Researcher: The target is a bacterial ester cyclase, with this sequence: MEQFKKNKEFIIEYFAAVSGVAKSRSLMEQFATDQGLIGHVEFFEAAFPKYEVLADEITAEDNRVVVRARFKGTHQGDLAGIPATYKSVEFPFAIGYEVENNKIVNHWLIADQMSLMEQLGATPKAEAVH

The starting minibinder has this sequence: PLERFLGLVRGIIAEAGRTGIDPEELRDALDFAPFHLGIILYLIARGASDEEIDRVVDSFERLAARIRREFRSR

Backbone model:
Amino acid sequence: MEQFKKNKEFIIEYFAAVSGVAKSRSLMEQFATDQGLIGHVEFFEAAFPKYEVLADEITAEDNRVVVRARFKGTHQGDLAGIPATYKSVEFPFAIGYEVENNKIVNHWLIADQMSLMEQLGATPKAEAVH
Amino acid sequence: PLERFLGLVRGIIAEAGRTGIDPEELRDALDFAPFHLGIILYLIARGASDEEIDRVVDSFERLAARIRREFRSR
Repeated sequence: MEQFKKNKEFIIEYFAAVSGVAKSRSLMEQFATDQGLIGHVEFFEAAFPKYEVLADEITAEDNRVVVRARFKGTHQGDLAGIPATYKSVEFPFAIGYEVENNKIVNHWLIADQMSLMEQLGATPKAEAVH
Repeated sequence: PLERFLGLVRGIIAEAGRTGIDPEELRDALDFAPFHLGIILYLIARGASDEEIDRVVDSFERLAARIRREFRSR
């Protein structure tokens, strides 16, 4: 089997393993040595416990896999100083992985941050509960 | 609050130039800066109070400091 097909199958397995479950460091280390990726996952897991990552399109070439995906979660923890809103969000992102020896060793990410903020309703003038 | 955020970012970059900081440590410390900036600009555009915006800046400051401590302890 050509290596890019194996890499694609590995990323499918990774998404299936982490989507909708608590994403501990030990779980992430089963799939990744990329500390930046692990840190990003920990950052968003803290604010969106058990968030889903839903792959819409997957493309692989050589040791690189690109996924067009959706983030789906409920805002239940602090997010960069934004207190939990308890709103559910779903927004698109694209993520590229480099795969070596069945581990993610590097990544890049582009996400629709404006959609996230709009869905959270992070409005500074939201009425405070009296 | 925006000026304080920019000062924090500027300070990290200036330290890197002065000390020859590991490029990976610099990248990791600033990795979340664009995300926090996006939140800050969104809040400014929506008329947020300085206190609300300062909480985002505080969050970035703590995160960047933690990342740098963890990197240096390795």

Modeller: All structures and binding outcomes here are computational predictions, and none has been measured.

Researcher: What does L43M+E52A do, in the binder's second and third helices?

Modeller: Predicted binding is stronger, and this mutant becomes the current lead. L43 grazes the target's I82, A122 and P124, whereas methionine grazes only I82. Position 52 gains a faint contact with target E127, and binder F32 loses target H40. These small shifts don't explain the gain or single out either replacement.

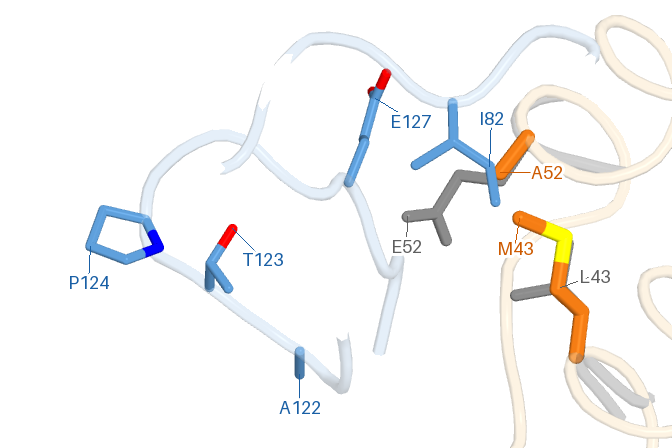
L43M+E52A with target I82, A122, P124 and E127, showing old side chains in gray, new ones in orange and target residues in blue. Only one of the repeated predictions is pictured each time, with dashes for its possible hydrogen bonds; some don't hold up in repeat predictions, and the text doesn't count them.

Researcher: What about F32I, in the second helix?

Modeller: It is predicted to weaken binding. Isoleucine keeps the contact with target F43 and adds F44, but binder L63 loses F43, and binder D28 comes near the target's D34, another negative charge. An aromatic ring may suit this patch better than a branched side chain.

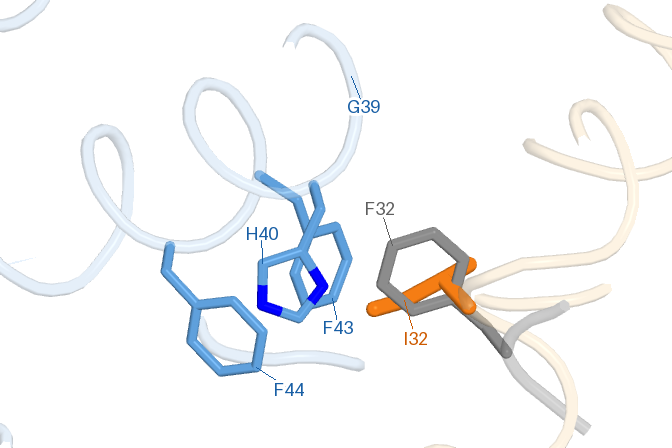
F32I with target H40, F43 and F44.

Researcher: And S59A, in the third helix?

Modeller: Predicted binding is reduced. Both side chains rest against target A80, so the contacts offer no clear cause, though the serine hydroxyl may be useful beside this target loop.

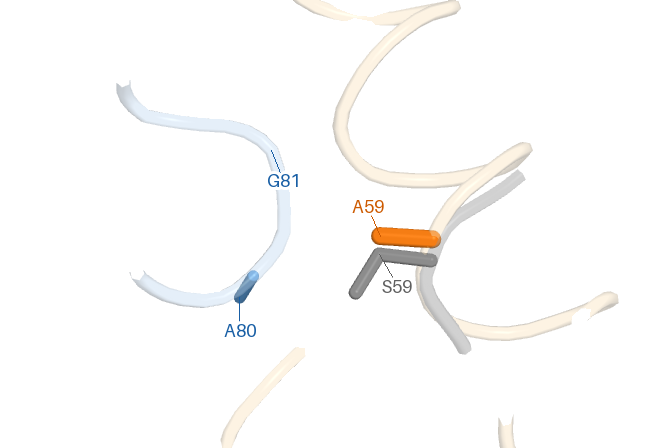
S59A with target A80 and G81.

Researcher: How does L63V fare, a turn further along?

Modeller: It is computed to be unfavorable. Leucine lies against target F43, while valine has no lasting contact with the target. The shorter side chain probably cannot reach the ring.

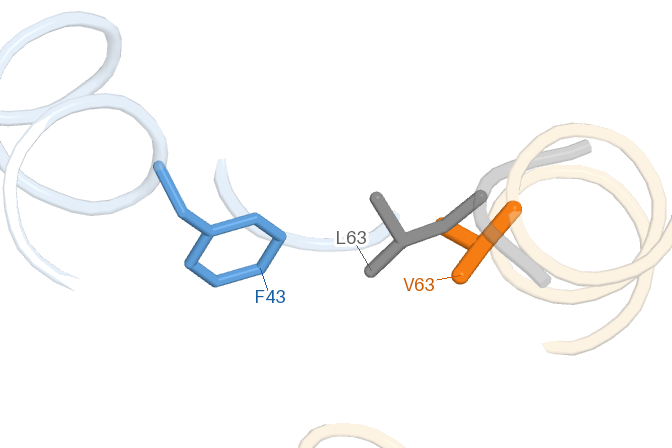
L63V with target F43.

Researcher: What happens with H36Y, in the second helix?

Modeller: Predicted binding is improved, so Y36 joins the current lead. Histidine contacts target F43 and A80, and tyrosine keeps only A80. Binder L63 also loses F43, but target H40 gains a hydrogen bond from binder D31 and contact with binder F32. The benefit may therefore be indirect.

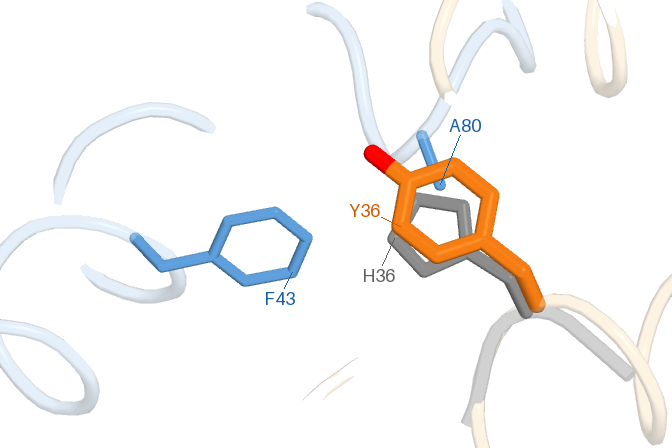
H36Y with target F43 and A80.

Researcher: What about G47T+V56I, in a binder loop and the third helix?

Modeller: The pair is predicted to diminish binding. Threonine loses glycine's faint contact with target K125. V56 skims target A80, G81 and I82, while isoleucine sits more firmly against G81, and binder Y36 gains target F43. Lost loop flexibility or added bulk could be responsible, but the two can't be separated.

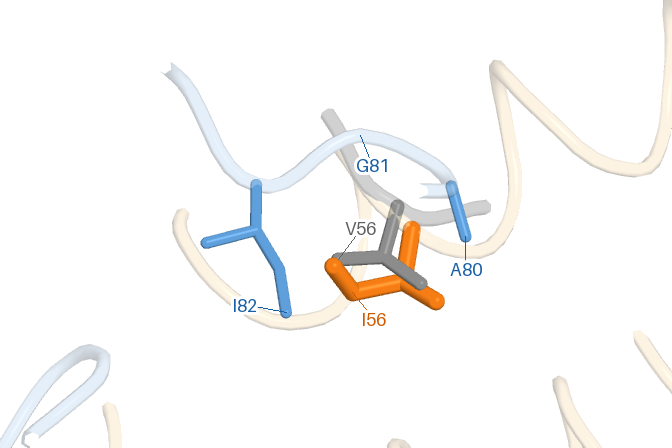
V56I with target A80, G81 and I82.

Researcher: And F35Y, in the second helix?

Modeller: Predicted binding is far weaker. F35 nestles among target F43, F44, L79, Q113 and L116, and its backbone hydrogen-bonds to Q113. The mutant can't be placed reliably on the target, so its contacts are unknown. This largely hydrophobic pocket may have neither room nor a partner for a hydroxyl.

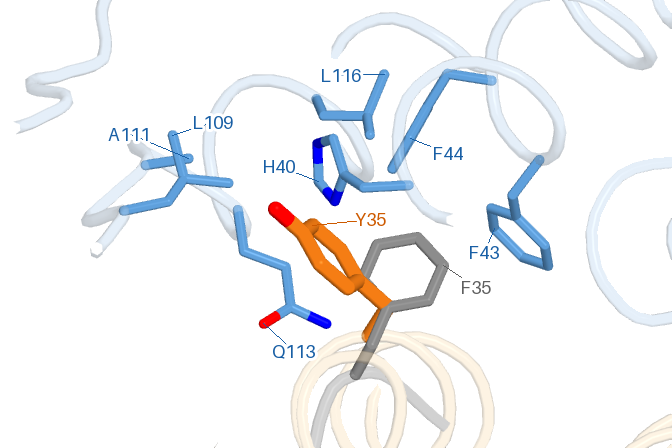
F35Y with target H40, F43, F44, Q113 and L116.

Researcher: What does R46T+R55K do, in the second and third helices?

Modeller: Predicted binding is essentially unchanged, and the current lead stays. T46 keeps arginine's contact with target T123 and adds a hydrogen bond to it. K55 still brushes target A80 and G81, but no longer P83. Binder D31 loses its bond to target H40, and binder Y42 loses target T123, so gains and losses may cancel.

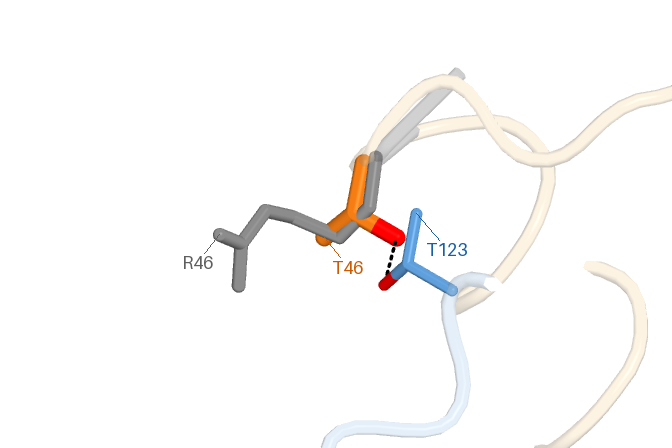
R46T with target T123.

Researcher: How about G38S, in the second helix?

Modeller: It is predicted to weaken binding greatly. Glycine only grazes target Q113, and serine hydrogen-bonds to it. However, the bond from binder F35's backbone to Q113 disappears, as does that from binder D31 to target H40. Even a small side chain here may disturb how the helix sits.

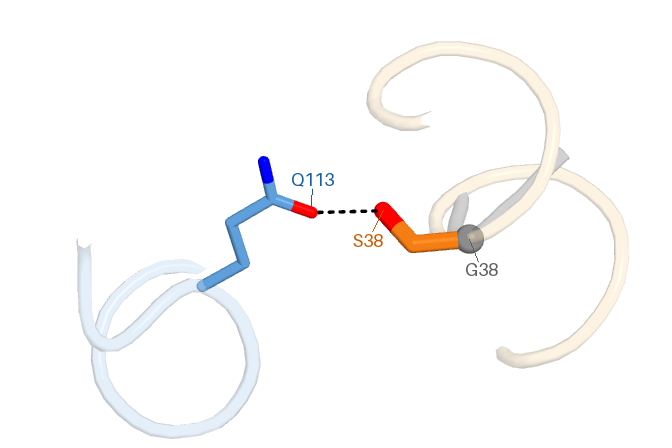
G38S with target Q113.

Researcher: What comes of F35S?

Modeller: Predicted binding is sharply reduced, and no trustworthy bound arrangement emerges. Serine is presumably too small and polar to replace phenylalanine against target F43, F44, L79 and L116. Together with F35Y, this suggests a pocket selective for both size and nonpolar character.

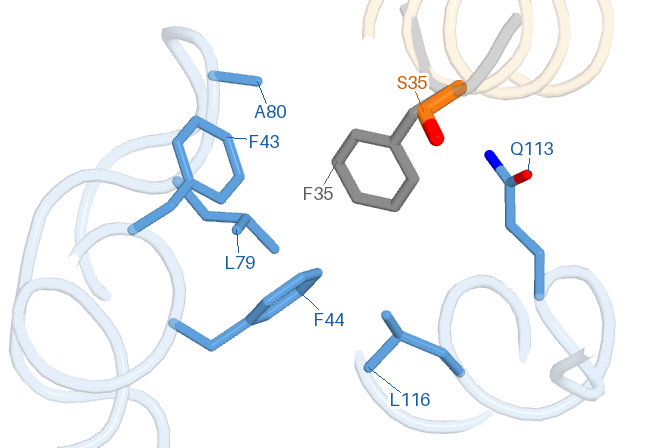
F35S laid onto the earlier design's pose, with target F43, F44, L79, Q113 and L116.

Researcher: And P34E, next door?

Modeller: It is predicted to boost binding and is carried into the current lead. Both residues merely skim target Q113. Elsewhere, binder R27 gains hydrogen bonds to target N106 and the backbone of H107, although binder D31 and F32 lose target H40 and binder D28 nears the like-charged target D34. Removing proline may relax the helix and let R27 reach its partners.

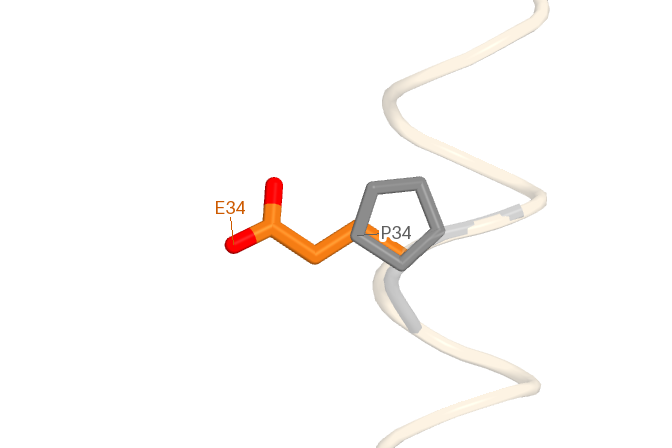
P34E, with no target residue close enough to be drawn.

Researcher: What does F32L do?

Modeller: Predicted binding is weaker. Phenylalanine sits against target F43, which leucine hardly reaches. Since isoleucine is also unfavorable, the ring's shape seems to matter beyond hydrophobicity alone.

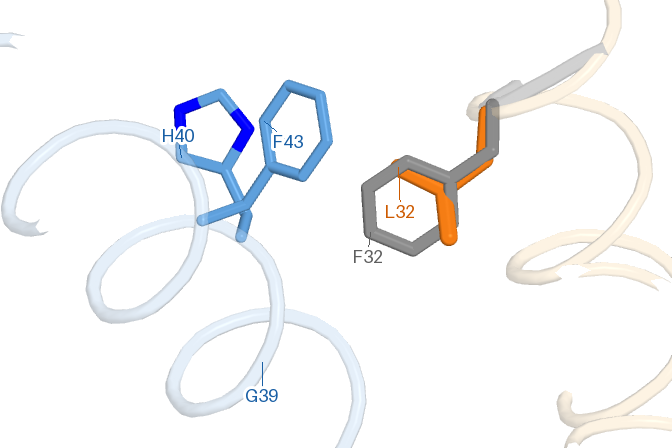
F32L with target G39, H40 and F43.

Researcher: What about R27L+S59D, in the second and third helices?

Modeller: This mutant is computed to be unfavorable. Leucine gives up R27's hydrogen bonds to target N106 and H107. In the current lead, S59 contacts target A80 and hydrogen-bonds to the backbone of G81. Aspartate touches both but loses that bond and puts a negative charge near target D78. Either replacement could account for the decline.

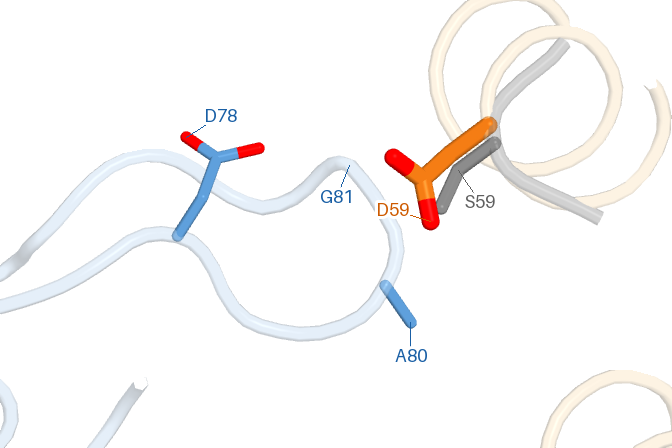
S59D with target D78, A80 and G81.

Researcher: How does Y42I fare, in the second helix?

Modeller: It is predicted to diminish binding. Tyrosine spans target M114, M117, E118 and A122. Isoleucine keeps the methionines and adds T123, but loses E118 and A122. The broad ring probably covers this surface better.

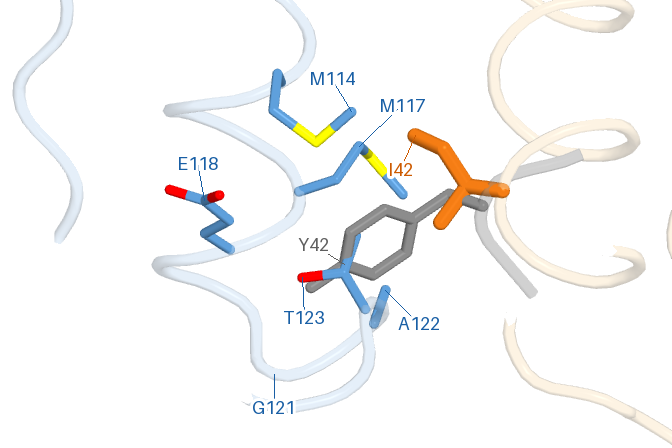
Y42I with target M114, M117, E118, A122 and T123.

Researcher: And R27T+I39F, both in that helix?

Modeller: Predicted binding is reduced. I39 contacts target I82 and M117, and phenylalanine adds L79, L120 and A122, while threonine loses R27's bonds to target N106 and H107. Both mutants lacking R27 fall behind, which suggests those bonds matter, but the effect of I39F alone is unknown.

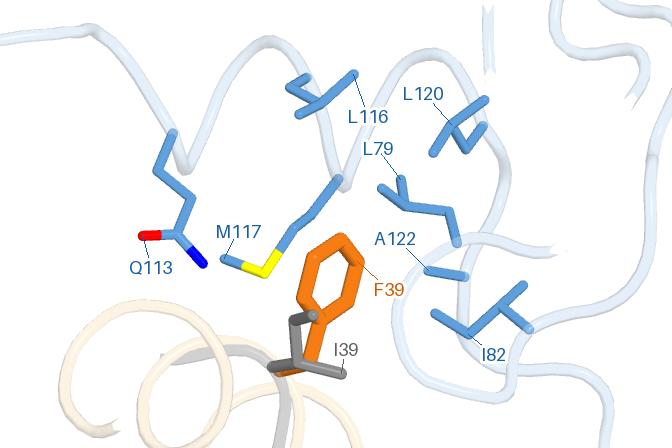
I39F with target L79, I82, M117, L120 and A122.

Researcher: What happens with Y36H?

Modeller: Predicted binding is about the same, so the current lead keeps Y36. Both rings contact target F43 and A80, and binder M43 settles against target I82 in the mutant. Tyrosine's earlier advantage may depend on the surrounding sequence, which now includes E34.

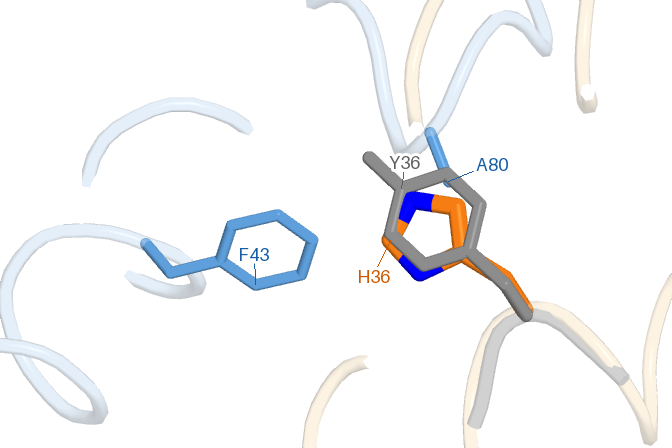
Y36H with target F43 and A80.

Researcher: Which design is best overall?

Modeller: The one carrying P34E+H36Y+L43M+E52A, which has a confidently modelled interface and far stronger predicted binding than the start. Its sequence is: PLERFLGLVRGIIAEAGRTGIDPEELRDALDFAEFYLGIILYMIARGASDEAIDRVVDSFERLAARIRREFRSR

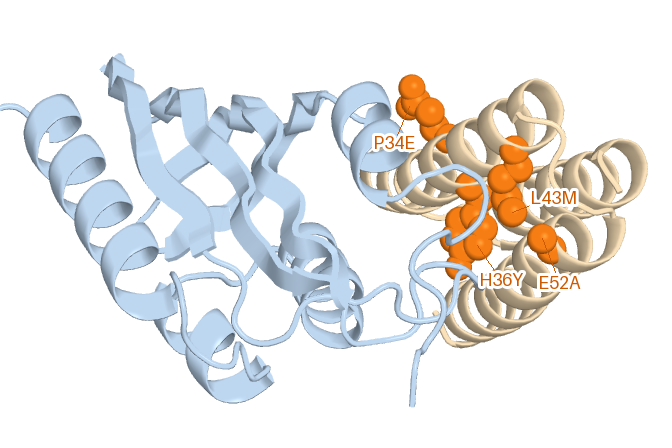
The whole final complex, with the target in pale blue, the binder in pale orange and side chains that differ from the start as orange spheres.

Researcher: What does this target want from a binder?

Modeller: The predictions favor a helix with an aromatic, largely nonpolar face. Binder F35 fills the pocket around target F43, F44, L79 and L116, F32 meets target F43, and Y42 covers target M114 and M117. Binder I39 bridges target I82 and M117, and position 36 takes tyrosine or histidine in the final setting. Leucine is favored over valine at binder position 63.

Around that face, they favor glycine at 38, glutamate over proline at 34, serine at 59 beside the backbone of target G81, and probably arginine at 27 for hydrogen bonds to target N106 and H107. They argue most strongly against tyrosine or serine at 35 and serine at 38, and also against trading the rings at 32 and 42 for branched side chains. A negative charge near target D78 may be worth avoiding too.